Engineer: The target is a phage repressor protein from Clostridium.

Target sequence: MTVSKTLKYERLKRGMTQKEFAKLLETDRGSIAHYENGRIPLPATLKKFSDKLDVDLAKALMEGDM

Starting minibinder sequence: MSGLIEEIKELQEKVKERFRLIVVIKVSDSLGPEYRAQAREAMALGKEYEAFLKNPDPEVARDLIERYKNVKENLDKIIEADKKEKAKAKKAQ

Computed backbone of the complex, before any changes:
Amino acid sequence: MTVSKTLKYERLKRGMTQKEFAKLLETDRGSIAHYENGRIPLPATLKKFSDKLDVDLAKALMEGDM
Amino acid sequence: MSGLIEEIKELQEKVKERFRLIVVIKVSDSLGPEYRAQAREAMALGKEYEAFLKNPDPEVARDLIERYKNVKENLDKIIEADKKEKAKAKKAQ
Repeated sequence: MTVSKTLKYERLKRGMTQKEFAKLLETDRGSIAHYENGRIPLPATLKKFSDKLDVDLAKALMEGDM
Repeated sequence: MSGLIEEIKELQEKVKERFRLIVVIKVSDSLGPEYRAQAREAMALGKEYEAFLKNPDPEVARDLIERYKNVKENLDKIIEADKKEKAKAKKAQ
């Protein structure tokens, strides 16, 4: 799964809106919308999201749409 | 053919290791455009590799090898540039 698909999956698995997910990840809803549409988070942001979700998002950078 | 595939797999692991390091050390935002370019190329290469496995072709394999090497080299440059940038910032304190 790509980073964008992984983030969306993690949000939906938790039953959250983009606004609620943004609060969890300490970012804004607009940014979440962009990441779910394919924007690649910067390294520091990706580290923060990985830690908060306990998911290796760096690995997702190498994964295709599968 | 099996040697070419093994080389691709080795390069994929080396590229993955570099992306993990980039994230762990929180590579500077100033290198964001360079990082994103390599991330997009790595994702494209992953899709092309999956397609290649369905119908292997040595010419495609050699293209993948070259492009994976290029990603690895560019990620090494990003890591080195970040190291120099952070060292310079520390001396300025």

Analyst: None of these binders has been made or assayed, so all structures and outcomes are predictions.

Engineer: What does V15F do in the binder's first helix?

Analyst: It is expected to reduce affinity. Valine rests against target M62, and the larger phenylalanine reaches the same partner. Elsewhere, binder M43 gains a contact with target M1, while binder R40 loses target I40. The extra bulk may shift the fit, and the starting design remains the parent.

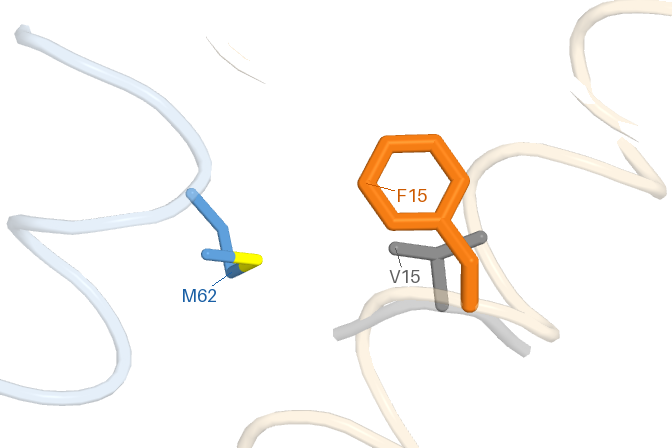
V15F beside target M62, with the old side chain in gray, the new one in orange and the target's residues in blue. Each close-up shows one of several predicted models, with close polar atoms joined by dashes; only those that persist from model to model count as bonds in the text.

Engineer: What about K26M, in the binder loop after that helix?

Analyst: Predicted affinity falls sharply. The parent's lysine lies against target A44 and K47, whereas the methionine variant cannot be placed reliably on the target. Methionine keeps a long side chain but lacks the charged tip, so that tip may matter, although the contacts don't show why.

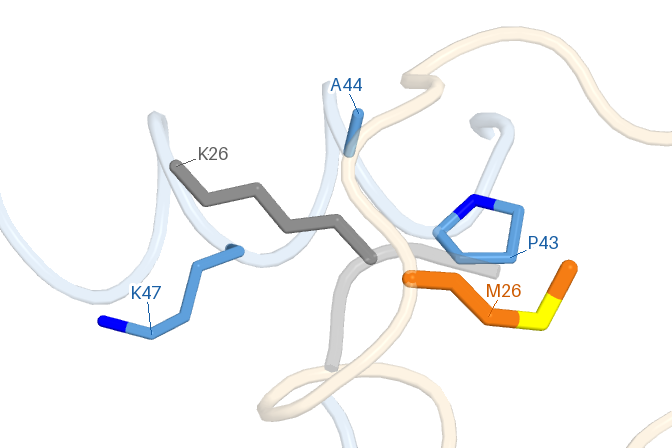
K26M laid onto the parent's pose, near target P43, A44 and K47.

Engineer: And Y35F, in the binder's second helix?

Analyst: That comes out far ahead in the prediction and becomes the parent. Tyrosine contacts target I40, L42, P43 and L61 and hydrogen-bonds to the backbone of target P41. Phenylalanine gives up that bond, keeps the other contacts and adds target L46. This nonpolar patch probably suits a ring that can settle in without having to accommodate a hydroxyl.

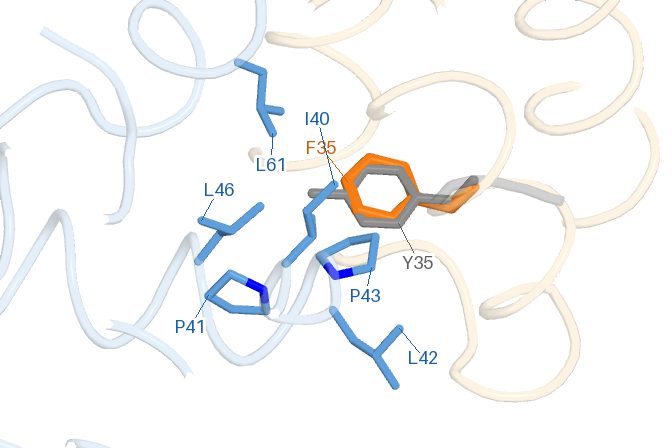
Y35F among target I40, P41, L42, P43, L46 and L61.

Engineer: How does A42T fare, further along the same helix?

Analyst: Predicted affinity rises. Alanine only grazes target L61 and M62, while threonine makes a definite contact with M62. Its small branched side chain plausibly fills space beside the methionine that alanine leaves open. The parent now carries Y35F+A42T.

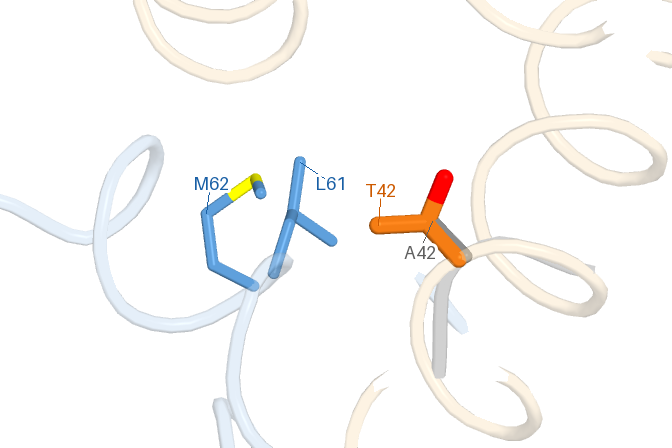
A42T next to target L61 and M62.

Engineer: What happens with K16R+F19L+R40E, spread over both helices?

Analyst: The variant underperforms badly in silico. In the parent, binder K16 touches target K59 and M62, binder F19 touches target L61 and M62, and binder R40 touches target I40. No dependable arrangement emerges after the swaps. Losing an aromatic ring or reversing a charge could be costly, but the three effects can't be separated.

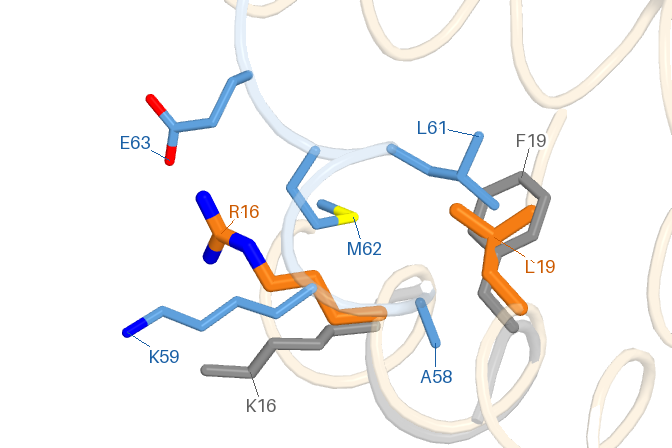
F19L and K16R overlaid on the parent's pose, with target A58, K59, L61 and M62.

Engineer: And Q12M+V24K+F35R?

Analyst: It comes out far behind in the prediction, with its position on the target unresolved. Binder Q12 and V24 only brush target M62 and K47, respectively, whereas binder F35 sits in the nonpolar patch. Putting charged arginine there is the likeliest cause, though this variant doesn't isolate it.

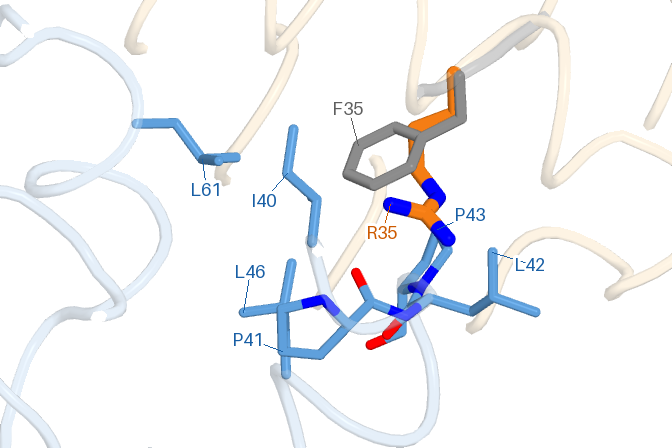
F35R laid onto the parent's pose, among target I40, L42, P43, L46 and L61.

Engineer: What does V27F do in the binder's loop?

Analyst: It is expected to reduce affinity greatly. Valine sits against target P43, and with phenylalanine the modelled complex is too uncertain to read contacts from. One reasonable inference is that the space beside this proline accepts a compact side chain but not a large ring.

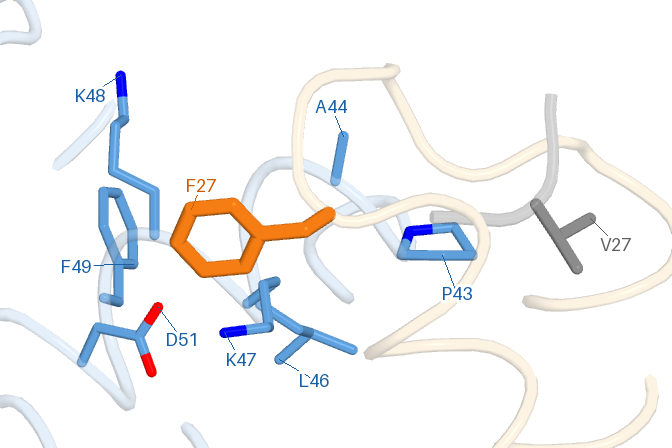
V27F superimposed on the parent's pose, near target P43, A44, L46 and K47.

Engineer: How about R20H+K26T+G46S?

Analyst: Predicted affinity falls steeply. Histidine at binder position 20 still touches target A58 but loses arginine's salt bridge to target D56. Threonine at 26 keeps target A44 but no longer reaches target K47. Serine at 46 skims target G64, where glycine skims both M62 and G64. The lost charge pair and shorter reach are plausible causes, with neither established alone.

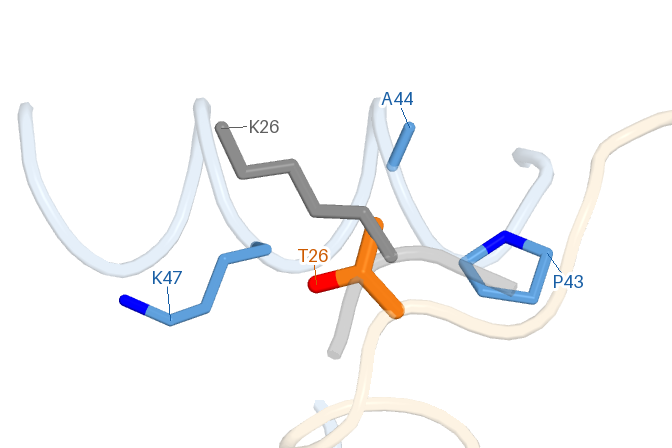
K26T beside target P43, A44 and K47.

Engineer: What is the result for F35K?

Analyst: It underperforms the parent by a wide margin in silico, and no trustworthy binding geometry is found. The swap replaces the ring that contacts target I40, L42, P43, L46 and L61 with a flexible, charged chain. As a single change, it supports the idea that this patch tolerates a positive charge poorly.

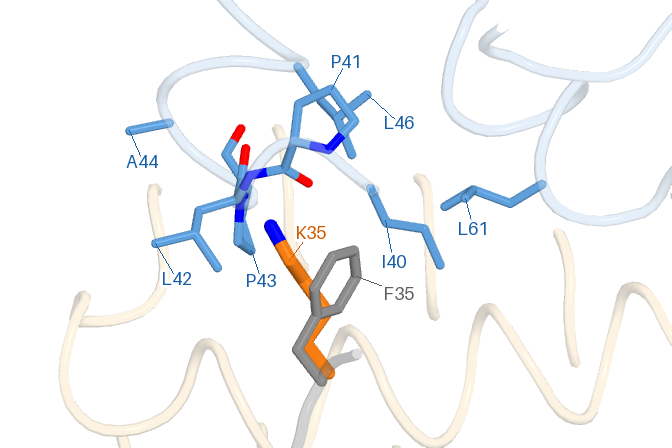
F35K overlaid on the parent's pose, with target I40, L42, P43, L46 and L61.

Engineer: And F19R, in the first helix?

Analyst: A large drop in affinity is predicted. Binder F19 lies against target L61 and M62, two hydrophobic side chains well matched to a phenyl ring. The arginine variant has no well-defined placement, perhaps because it loses that packing and brings a charge to a surface that cannot compensate for it.

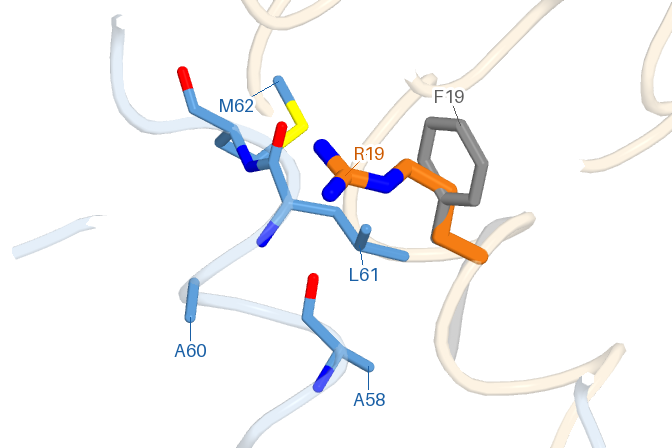
F19R laid onto the parent's pose, near target A58, A60, L61 and M62.

Engineer: What comes of K14R+R36Q+G46K?

Analyst: The prediction puts it far behind. Binder position 14 has no consistent target contact either way. Glutamine at 36 removes the positive charge near target R39 while keeping contact with target I40 and L42, including the hydrogen bond to the I40 backbone. Lysine at 46 only grazes target M62, E63 and G64, and binder R20 loses target A58. These modest changes don't readily explain so large a loss.

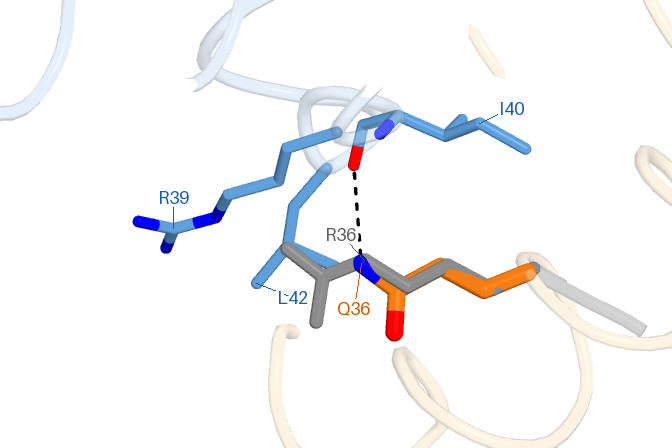
R36Q alongside target R39, I40 and L42.

Engineer: What does F35Y do now that the binder has T42?

Analyst: It is expected to reduce affinity substantially. Tyrosine regains the hydrogen bond to the backbone of target P41 and loses the contact with target L46, mirroring the earlier swap. A hydrogen bond need not be a net gain, since its partners must give up water to form it. The parent keeps phenylalanine.

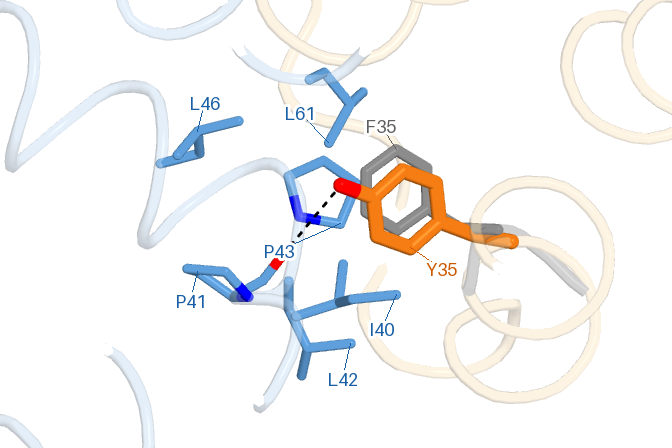
F35Y among target I40, P41, L42, P43, L46 and L61.

Engineer: How does Q12R+K16L+V23I fare, all in the first helix?

Analyst: It outperforms the parent in silico, and all three swaps carry forward. Arginine at 12 turns a glancing contact with target M62 into a fuller one. Leucine at 16 keeps target K59 and M62 and adds A58, while isoleucine at 23 keeps target L46, K47 and A58. Binder F35 loses target L61. Better nonpolar coverage along the helix may outweigh that loss, but no single swap can take the credit.

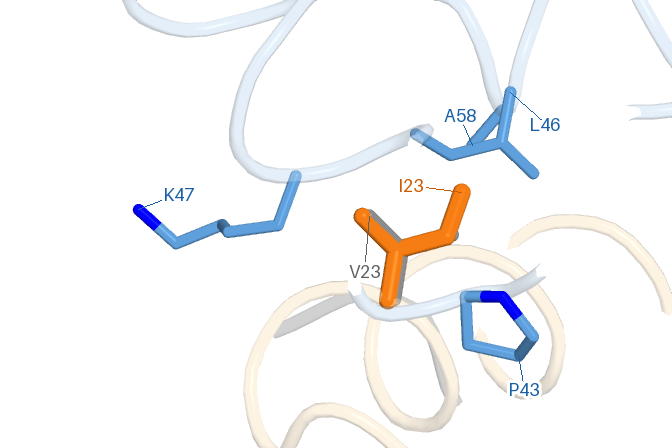
V23I with target P43, L46, K47 and A58.

Engineer: What about E50D, in the second helix?

Analyst: Predicted affinity is essentially unchanged. Both glutamate and the shorter aspartate leave a negative charge near target E63, so any repulsion presumably persists. The parent retains E50.

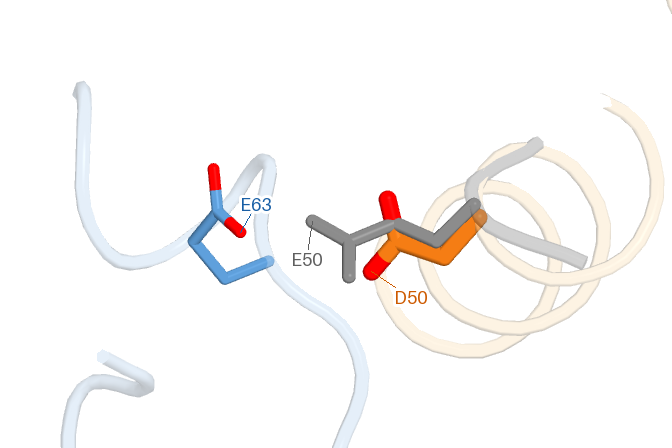
E50D near target E63.

Engineer: And R20P+I23V+R36Y?

Analyst: That combination lands far behind in the prediction, without a credible docked arrangement. Proline removes the arginine that pairs with target D56 and may distort the first helix. Valine trims the side chain facing target L46, K47 and A58, and tyrosine replaces an arginine lying along target I40 and L42. Proline is a natural suspect, but any of them could contribute.

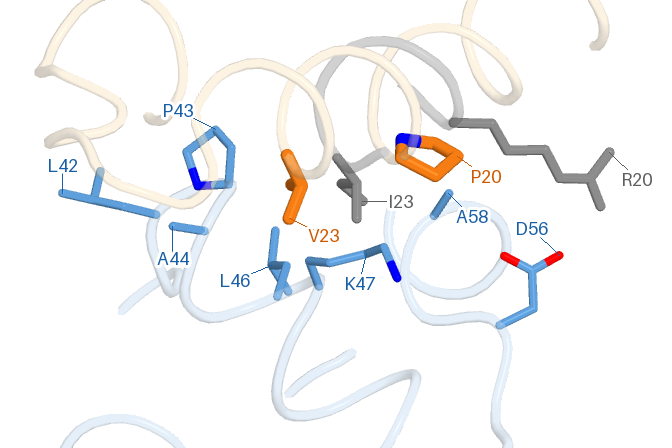
I23V and R20P superimposed on the parent's pose, with target L46, K47, D56 and A58.

Engineer: What does V24S do in the first helix?

Analyst: It comes out about level with the parent in silico and isn't kept. Valine and serine both make only marginal contact with target K47, which suggests that this position contributes little to the interface.

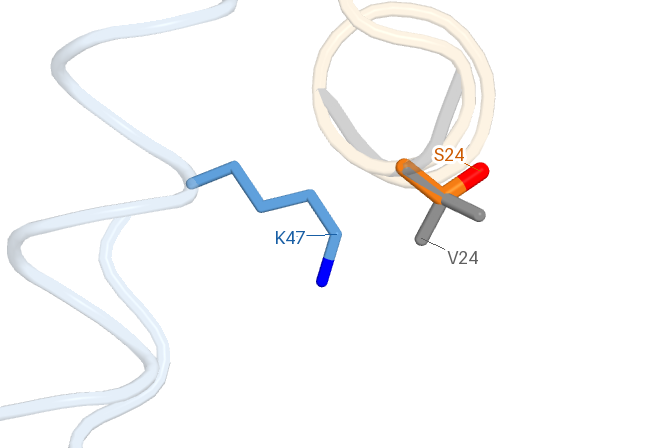
V24S beside target K47.

Engineer: How about R12K+R36K+T42S?

Analyst: Expected affinity holds roughly steady, so the parent stays. Lysine at 12 still contacts target M62. Lysine at 36 remains against target I40 and L42 and near target R39, but the hydrogen bond to the I40 backbone goes. Serine at 42 trades contact with target M62 for a hydrogen bond to the backbone of target L61. Binder F19 also gains target M62, and binder F35 and M43 gain target L61, so gains and losses may cancel.

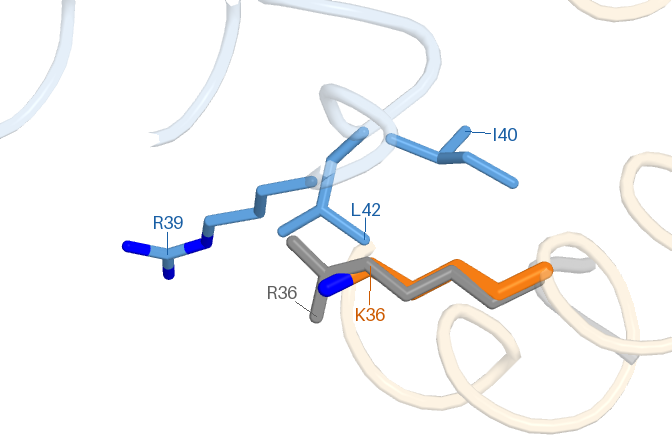
R36K alongside target R39, I40 and L42.

Engineer: What happens with F35L?

Analyst: Predicted affinity falls a long way. In this parent, phenylalanine contacts target L42, P43 and L46, while leucine reaches only P43. Binder R36 also loses its packing against target I40. Being hydrophobic is apparently not enough here, and the ring's size and shape seem to matter too.

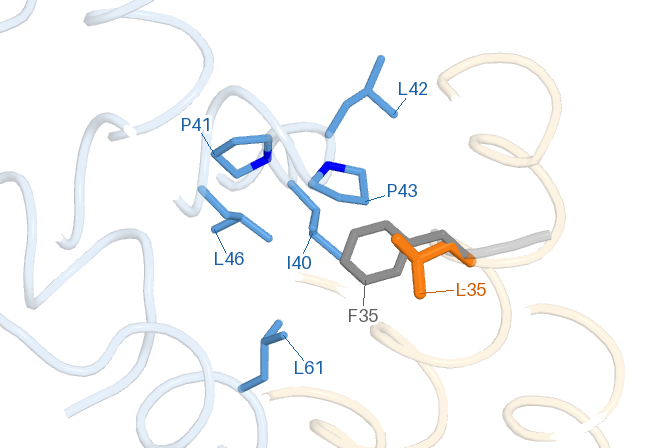
F35L among target I40, L42, P43, L46 and L61.

Engineer: And R20K+K26W+T42F?

Analyst: It underperforms heavily in silico, and where it would sit is unclear. Lysine keeps the charge that pairs with target D56, though with less reach. Tryptophan replaces the slender lysine against target A44 and K47, and phenylalanine replaces the small threonine against target M62. Crowding is plausible, but the cause can't be assigned to one swap.

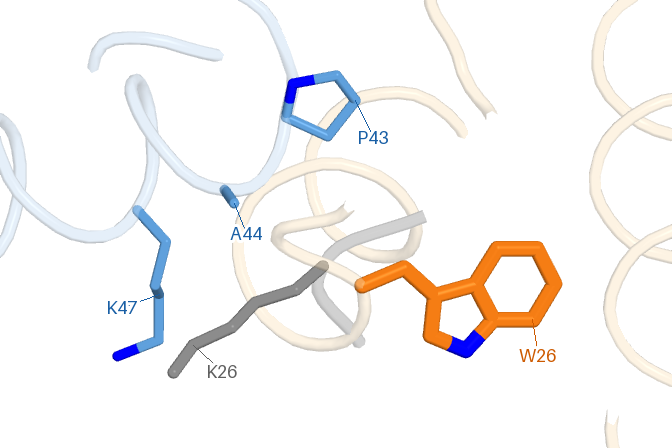
K26W laid onto the parent's pose, near target P43, A44 and K47.

Engineer: Which design is best overall?

Analyst: The one carrying Q12R+K16L+V23I+Y35F+A42T. It comes out far ahead of the starting design in the prediction, and its interface is modelled with confidence.

Final sequence: MSGLIEEIKELREKVLERFRLIIVIKVSDSLGPEFRAQARETMALGKEYEAFLKNPDPEVARDLIERYKNVKENLDKIIEADKKEKAKAKKAQ

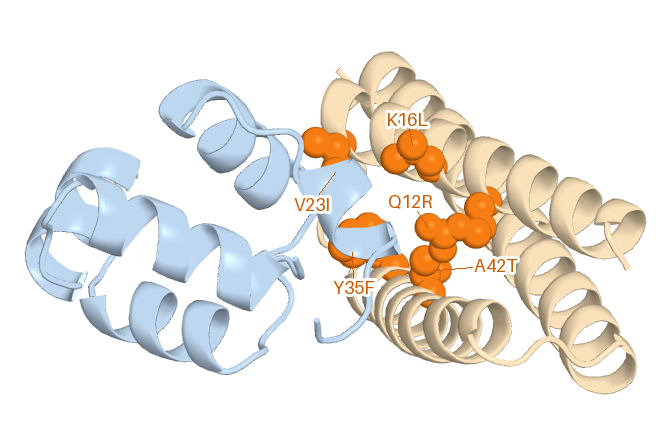
The whole final complex, with the target in pale blue, the binder in pale orange and the side chains that differ from the start as orange spheres.

Engineer: So what does this target want from a binder?

Analyst: The predictions favor well-fitted nonpolar contact over two neighboring areas. Target L42, P43 and L46 are best served by phenylalanine at binder position 35, far ahead of tyrosine, leucine or lysine. Around target A58, L61 and M62, they favor binder F19, compact valine at 15 and threonine over alanine at 42. Binder R12, L16 and I23 are favored as a group, with I23 spanning the two areas.

Around that core, the best design keeps binder R20 paired with target D56, binder K26 along target A44 and K47, binder I22 and V27 against target P43, and binder R36 hydrogen-bonded to the backbone of target I40. The evidence for binder R20 and R36 comes only from combined swaps, and binder I22 is never varied. Serine at binder position 24 and aspartate at 50 make little predicted difference.

The predictions argue against a positive charge at binder position 19 or 35, a bulky ring at 15 or 27, and methionine in place of binder K26. At position 35, they favor the fuller packing of a plain aromatic ring over the hydrogen bond that a hydroxyl adds.